Researcher: A phenylalanine on a helix sits at the heart of this site on an iron-sulfur protein from Sporomusaceae.

The target is: MKRIWIDREKCLGCKSCELQCAIERDSVSKTLLGAVQETPKPMARVSVAGRTGRSFPLQCRQCQDAPCSRACPAGALQREPGTEVIFLDQAKCRGCWMCVMSCPFGVIVPSDTYKVAVKCDACIHREEPACVNACPTGALSQGDSADFQKILLKKRGRLALFALQNAEPGQVSLEFAGEDDKL

The starting minibinder is: QTYTLTANYRFDKEKGLWRLSVTQRNSNGKSIEALLEVRPIIGDQGEEEFEVTMTLKDGRIFRFVIPFDVDDPKVQERFYFVINKRLRYLLN

Backbone model:
Amino acid sequence: MKRIWIDREKCLGCKSCELQCAIERDSVSKTLLGAVQETPKPMARVSVAGRTGRSFPLQCRQCQDAPCSRACPAGALQREPGTEVIFLDQAKCRGCWMCVMSCPFGVIVPSDTYKVAVKCDACIHREEPACVNACPTGALSQGDSADFQKILLKKRGRLALFALQNAEPGQVSLEFAGEDDKL
Amino acid sequence: QTYTLTANYRFDKEKGLWRLSVTQRNSNGKSIEALLEVRPIIGDQGEEEFEVTMTLKDGRIFRFVIPFDVDDPKVQERFYFVINKRLRYLLN
């Protein structure tokens, strides 16, 4: 299976990947104008995190040893035999959110409206994922990771320095305004 | 509702990770406690990530990653925002 690479330095934060994913995967009309008029609103299976200048897309990585599948008590998260894609069968989903909590990437989305989880299926019906196709800068791309070997080594060195600079013990107390996402 | 998140943290040099003792309390007085092991890694797509193992008092274990940027001056604030959000699902 080809990997999708993320180059967050190219991410504009424009959310084109979210929009096109929602249209392709969850919309009945399959058009922008139709999708924005639908009730319930179509949900994306990719999410742009962060803020202007520090944004990046989060998406399902189709894990080989999938925590979401292991965590689902209803057997709703299944590996498709022909493609090895992990998909979520919403008909079996009971809205317990164990897969949401268990996903290492935080990319399974709870729908409170229908009490089911929403998950990327790698756009199994397409040659190219809708999110990759929609990205204007190539921040999401498919391909070989060989071009990133030197960058990976540099990142590991900087990460080691970051850990050393933050090795002192400490304590924090933070307040968060709570709400929420109950819709 | 508001939430208060308190954490005590230390770096375990032998294991190369931070160990956190975290308590979240909401304005209604309910609380949840967790122990975290936080390892900085480079993920499968080349992104800097905190690999988190969260252990609750009842023995449930959750593993997840939090992407970050080593140069972001708000990296700690963003980390705790994500931890607070994850614990909020469990508290309710």
């Amino acid at each position: 299976m080809k990997r999708i690479w993320i180059d967050r330095e190219k991410c504009l934060g424009c959310k084109s990947c979210e929009l096109q994913c929602a249209i392709e995967r969850d919309s009945v009309s399959k058009t922008l104008l139709g999708a924005v008029q639908e009730t319930p609103k179509p949900m994306a299976r990719v999410s742009v995190a962060g803020r202007t200048g520090r944004s990046f897309p989060l998406q399902c990585r189709q894990c080989q040893d999938a925590p979401c599948s292991r965590a689902c008590p209803a057997g709703a998260l299944q590996r498709e035999p022909g493609t090895e894609v992990i998909f979520l069968d919403q008909a079996k989903c009971r809205g317990c959110w164990m897969c949401v909590m268990s996903c290492p990437f935080g990319v399974i989305v709870p729908s409170d409206t229908y009490k089911v989880a929403v998950k990327c299926d790698a756009c199994i019906h397409r040659e190219e994922p809708a999110c990759v196709n929609a990205c204007p800068t190539g921040a999401l791309s498919q391909g070989d990771s060989a071009d990133f070997q030197k960058i990976l080594l540099k990142k590991r060195g900087r990460l080691a320095l970051f850990a050393l600079q933050n090795a002192e013990p400490g304590q924090v107390s933070l307040e968060f305004a709570g709400e929420d996402d109950k819709l | 509702q508001t939430y208060t998140l308190t954490a005590n943290y230390r770096f375990d040099k032998e294991k190369g990770l931070w160990r956190l003792s975290v308590t979240q309390r909401n304005s209604n007085g309910k609380s949840i406690e967790a122990l975290l092991e936080v390892r900085p890694i480079i993920g499968d797509q080349g992104e800097e990530e905190f690999e988190v193992t969260m252990t609750l008092k009842d023995g449930r274990i959750f593993r997840f990653v939090i992407p970050f940027d080593v140069d972001d001056p708000k990296v700690q604030e963003r980390f705790y925002f994500v931890i607070n959000k994850r614990l909020r699902y469990l508290l309710n």

Modeller: That is target F162, surrounded by binder W18, F50, F68, V70 and V75. The binder's first strand also pairs with the target's tail. Structures and binding verdicts alike are computed here, not measured.

Researcher: Binder E47 grazes target K155, and D71 forms a salt bridge with target R158. Is E47L with D71K beneficial, detrimental or neutral?

Modeller: Detrimental, as predicted. No reliable pose emerges. Lysine may repel R158, but neither replacement is tested alone.

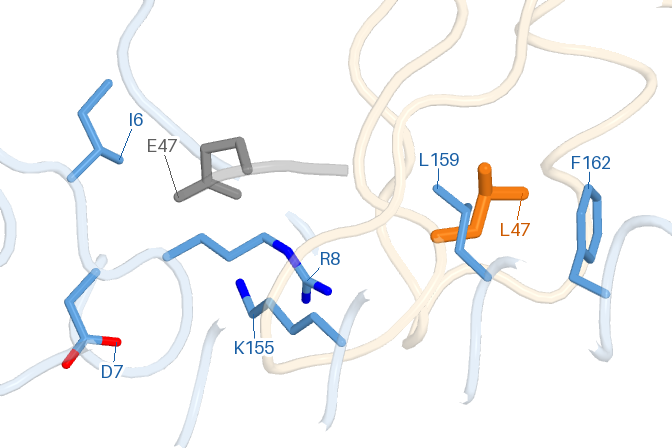
E47L overlaid on the earlier pose, with the old side chain gray, the new orange, and target residues including I6, R8 and K155 blue. Only one of the repeated predictions is pictured each time, with dashes for its possible hydrogen bonds; the text counts only contacts that most of the models share.

Researcher: Binder L5 pairs with target L174 and touches F176, while D69 bridges to target R8 and R54. Does L5M with D69E strengthen binding?

Modeller: No, predicted binding gets weaker. The pose is uncertain, so contacts cannot explain why.

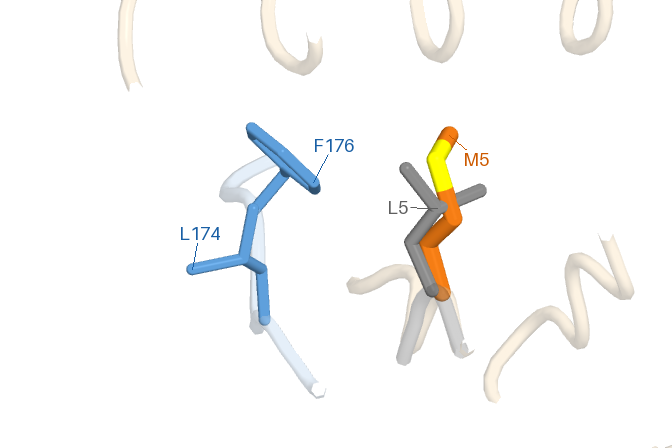
L5M beside target L174 and F176.

Researcher: Binder E47 only brushes target K155, and Q76 has no steady partner. Is the E47L, Q76K mutant worth synthesizing for tighter binding?

Modeller: Yes, likely worth it: predicted binding improves greatly. L47 rests against target I6 and R8, and K76 hydrogen-bonds to target N166. Leucine plausibly suits that partly greasy patch, though the credit cannot be divided. Both replacements carry forward into the best design so far.

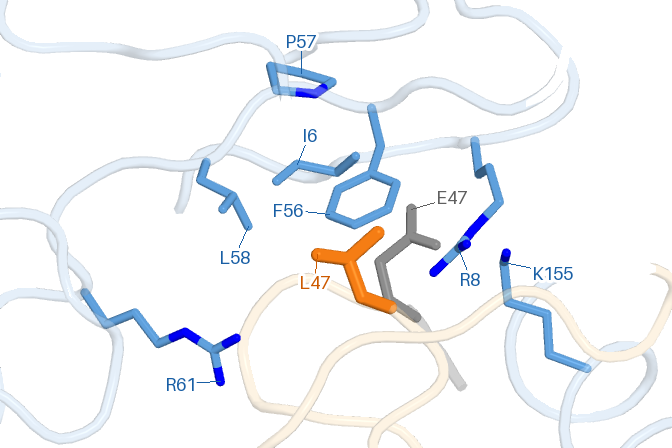
E47L among target I6, R8 and F56.

Researcher: Binder Y3 pairs with target F176, and Y9 lies along target P169, G170 and Q171. Tell me if Y3S with Y9N compromises binding.

Modeller: Yes, modelled binding is compromised. Both keep their backbone pairing, but N9 touches only G170. The tyrosine ring's broader coverage probably matters.

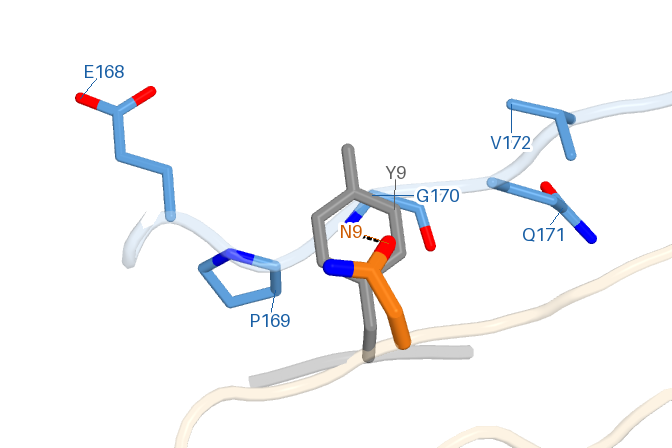
Y9N beside target P169, G170 and Q171.

Researcher: Binder A7 pairs with target V172, E49 bridges to target R61, and F68 contacts target L159 and F162. Which label fits A7E, E49W and F68L together?

Modeller: Strongly detrimental in the prediction, with no dependable pose. Losing a salt bridge and an aromatic ring could both contribute.

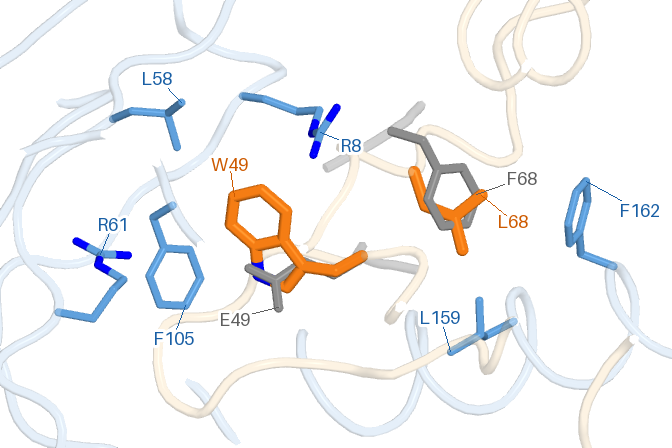
F68L and E49W with target R61, L159 and F162.

Researcher: Binder I42 leans on target K155 and L159, and V65 on target F105. Does I42Y with V65I strengthen binding?

Modeller: No, computed binding gets much weaker. I65 retains F105, but Y42 trades L159 for L152, and binder G46 loses its hydrogen bond to K155. Tyrosine may be too bulky against this helix.

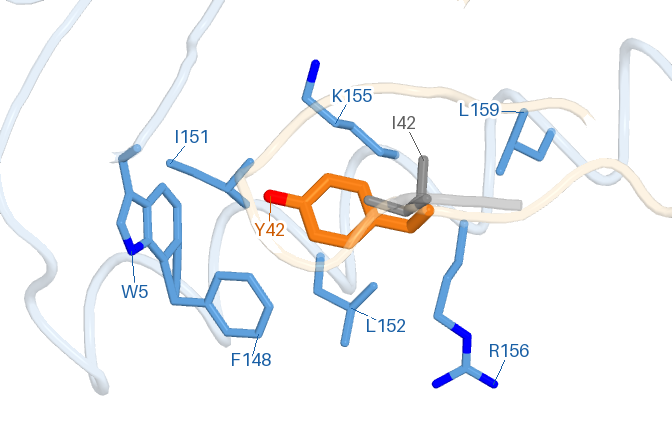
I42Y near target L152, K155 and L159.

Researcher: Binder E48 bridges to target R8 and touches L159, while R88 skims target G178 to D180. Is E48N with R88H worth making?

Modeller: No, it is predicted to bind far worse. Its placement is unresolved, but removing the charge facing R8 is a plausible cause.

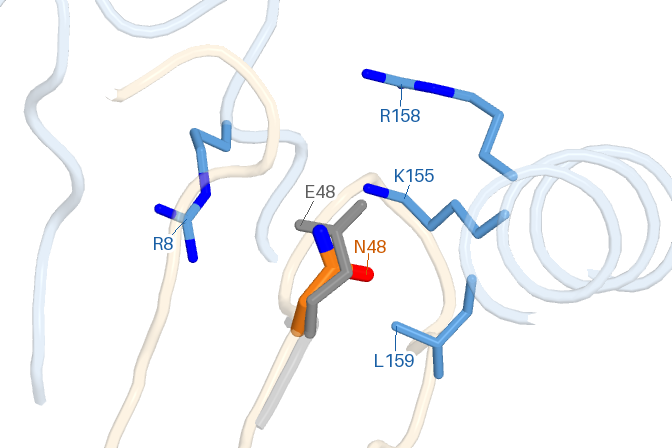
E48N overlaid on the earlier pose, near target R8, K155 and L159.

Researcher: Binder L5 touches target F176, W18 spans target F162, A163 and N166, and L47 meets target I6 and R8. Do L5M, W18Y and L47F compromise binding?

Modeller: Yes, severely in the model. M5 preserves its contacts and F47 adds target F56, but Y18 holds only N166. Tryptophan's larger ring may be needed to cover the helix.

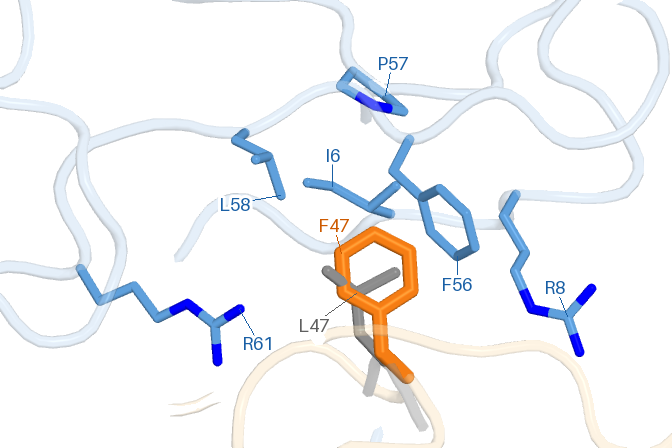
L47F among target I6, R8 and F56.

Researcher: Binder Q45 hydrogen-bonds to the target backbone at I4 and I6, with W18 and L47 placed as before. How would you label W18F, Q45D and L47E?

Modeller: Strongly detrimental, by prediction, and without a trustworthy pose. Phenylalanine lacks tryptophan's hydrogen-bond donor, and two acids may suit the surface around I6 poorly.

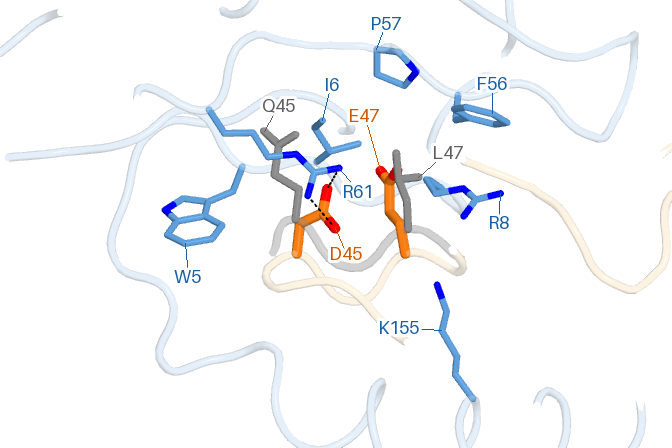
Q45D and L47E near target I6, R8 and R61.

Researcher: Binder A7 pairs with target V172, and E48 reaches target R8 and L159. Does A7G with E48D strengthen binding?

Modeller: No, expected binding is much weaker. G7 still pairs, while D48 leaves both partners for target K155. Aspartate may be too short, and glycine may loosen the strand.

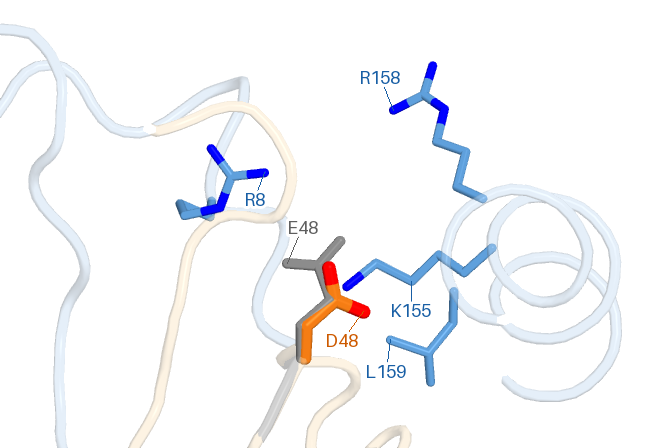
E48D with target R8, K155 and L159.

Researcher: Binder D69 and D72 bridge to target R54 and R51 respectively, and V75 touches target F162. Is the D69A, D72E, V75A mutant worth synthesizing?

Modeller: No, predicted binding is far worse. Both salt bridges disappear, and A75 falls short of F162. Lost charge pairing and thinner packing probably add up.

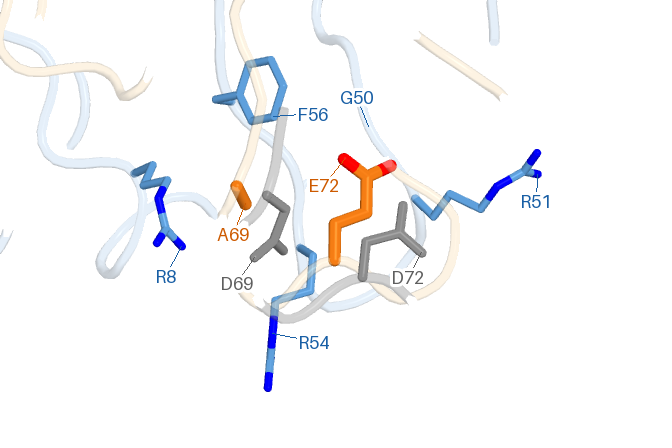
D72E and D69A near target R8, R51 and R54.

Researcher: Binder N8 rests on target Q171, and L47 on target I6 and R8. Tell me if N8D with L47I compromises binding.

Modeller: Yes, modelled binding suffers. D8 gains a hydrogen bond to Q171, but I47 loses R8. Isoleucine branches nearer the backbone, which may fit less well.

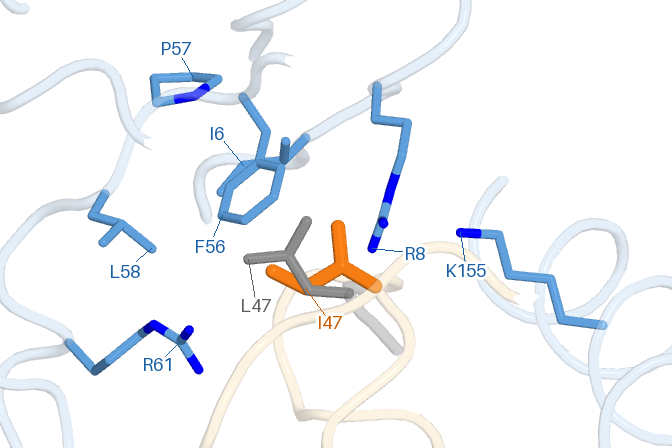
L47I beside target I6, R8 and F56.

Researcher: Binder Y9 covers target P169 to Q171, while E49 and D72 bridge to target R61 and R51. Choose a label for Y9L, E49Y and D72E.

Modeller: Strongly detrimental, as computed. No convincing pose remains, so blaming the lost ring or altered acids is only an inference.

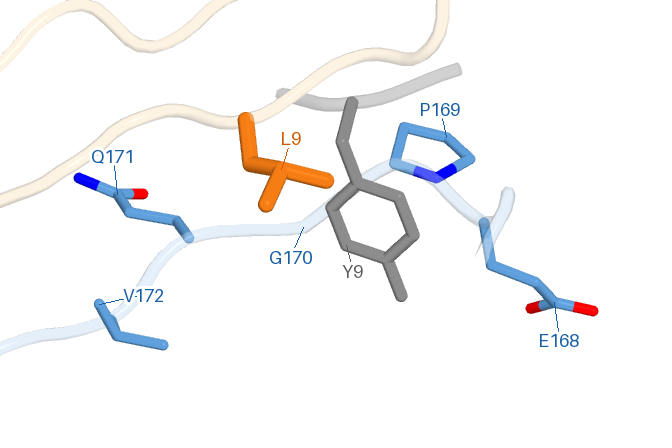
Y9L beside target P169, G170 and Q171.

Researcher: Binder L5 contacts target F176, and L47 contacts target I6 and R8. Does L5I with L47I strengthen binding?

Modeller: No, predicted binding weakens. I5 keeps its contacts, I47 again loses R8, and binder R78 approaches the like-charged target R51. Either shift could be responsible.

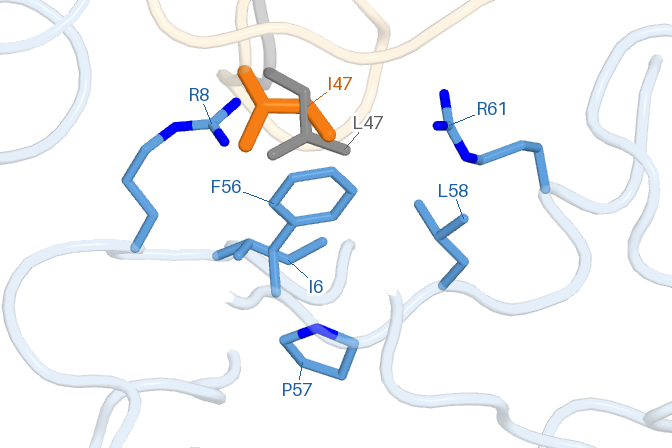
L47I among target I6, R8 and L58.

Researcher: The backbone of binder G46 hydrogen-bonds to target K155, and R88 hardly reaches the target's tail. Is G46H with R88V worth making?

Modeller: No, it is expected to bind far worse. The complex has no clear arrangement; perhaps position 46 has no room for a side chain.

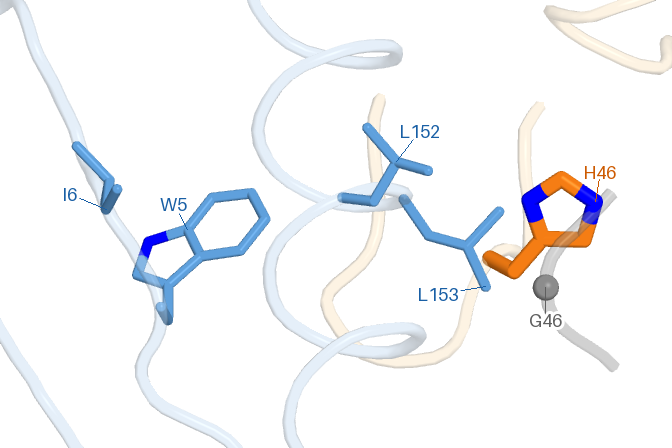
G46H near target W5, I6 and L152.

Researcher: Binder L47 sits against target I6 and R8, and D71 bridges to target R158. Does L47F with D71E compromise binding?

Modeller: Yes, the predicted loss is large. E71 keeps its bridge, but F47 touches only I6, and binder G46 loses target K155. The ring may displace the neighboring backbone.

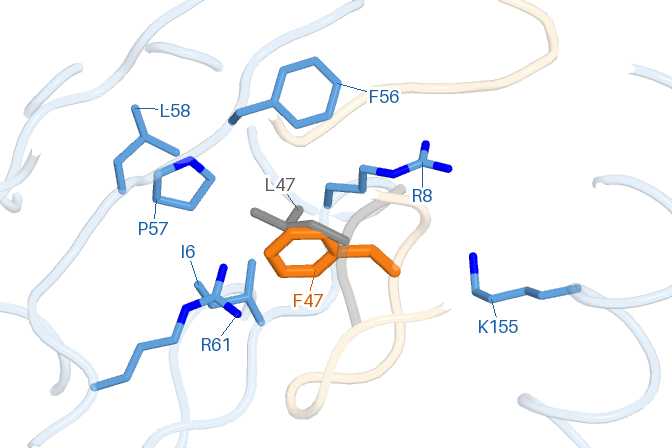
L47F with target I6, R8 and K155.

Researcher: Binder I41 grazes target L159, I42 touches target K155 and L159, and F81 contacts target F176 and D181 to L183. Which label fits I41R, I42V and F81Y?

Modeller: Beneficial, as predicted. R41 remains marginal, V42 meets target K155 and R156, and Y81 keeps only F176. Elsewhere, binder V65 gains packing against target P104, and D71 bridges to target R8, though it also nears E9. These indirect gains may help, since the local contacts offer little explanation. All three replacements join the best design so far.

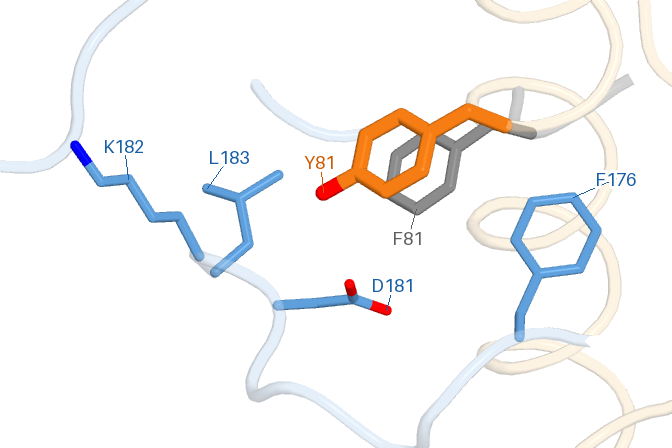
F81Y with target F176, D181, K182 and L183.

Researcher: Binder D69 now bridges to target R8 and R54, D71 to target R8 and R158, and R86 brushes target P104. Do D69M, D71N and R86N strengthen binding?

Modeller: No, computed binding gets much weaker. M69 merely touches R8, neither asparagine has a steady partner, and binder E48 swaps target R8 and K155 for R158. Neutralizing the loop probably leaves the target's arginines poorly compensated.

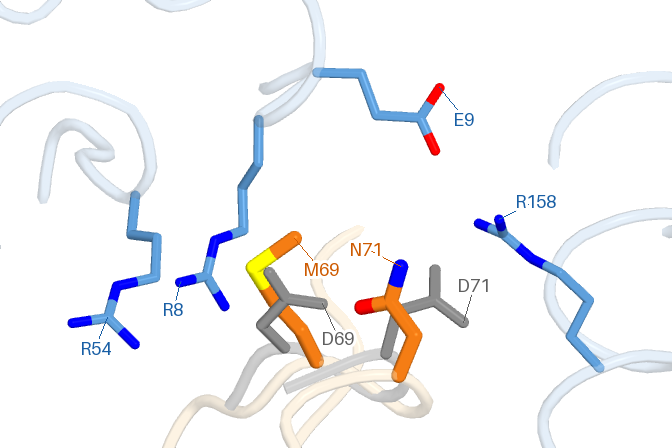
D69M and D71N near target R8, R54 and R158.

Researcher: Which design comes out best overall?

Modeller: The mutant carrying I41R, I42V, E47L, Q76K and F81Y, predicted to bind far better than the start, with a confidently modelled interface.

Its sequence is: QTYTLTANYRFDKEKGLWRLSVTQRNSNGKSIEALLEVRPRVGDQGLEEFEVTMTLKDGRIFRFVIPFDVDDPKVKERFYYVINKRLRYLLN

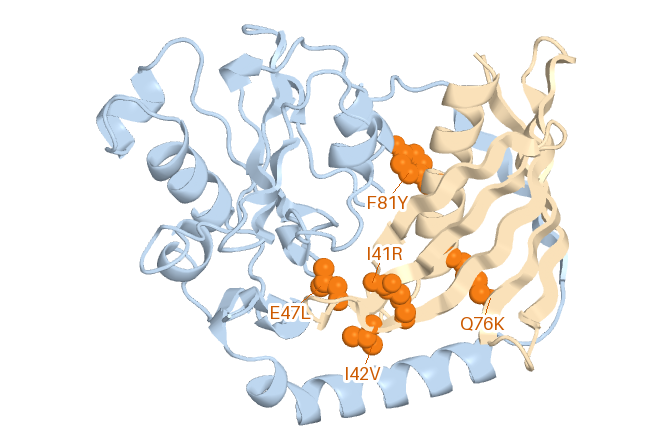
The whole complex, with the target pale blue, the binder pale orange and side chains that differ from the start as orange spheres.

Researcher: What does this target want from a binder?

Modeller: The predictions favor a first strand that pairs with target G170 to G178, with binder L5 and Y9 adding side-chain cover and Y80 and Y81 packing alongside. Around target L159 and F162, they favor a hydrophobic cradle built from binder W18, F50, F68 and V75, with K76 reaching target N166.

The target's basic residues R8, R51, R54, R61 and R158 appear to want acids of the right length: glutamate at binder 48 and 49, and aspartate at 69, 71 and 72. Near target I6 and K155, the favored binder has a compact aliphatic residue at 42, glutamine at 45, glycine at 46 and leucine at 47.

Because the replacements come in groups, each preference is an inference. Still, the predictions argue against neutralizing or resizing those acids, shrinking the aromatics at 9, 18 and 68, or adding bulk at 42, 46 and 47.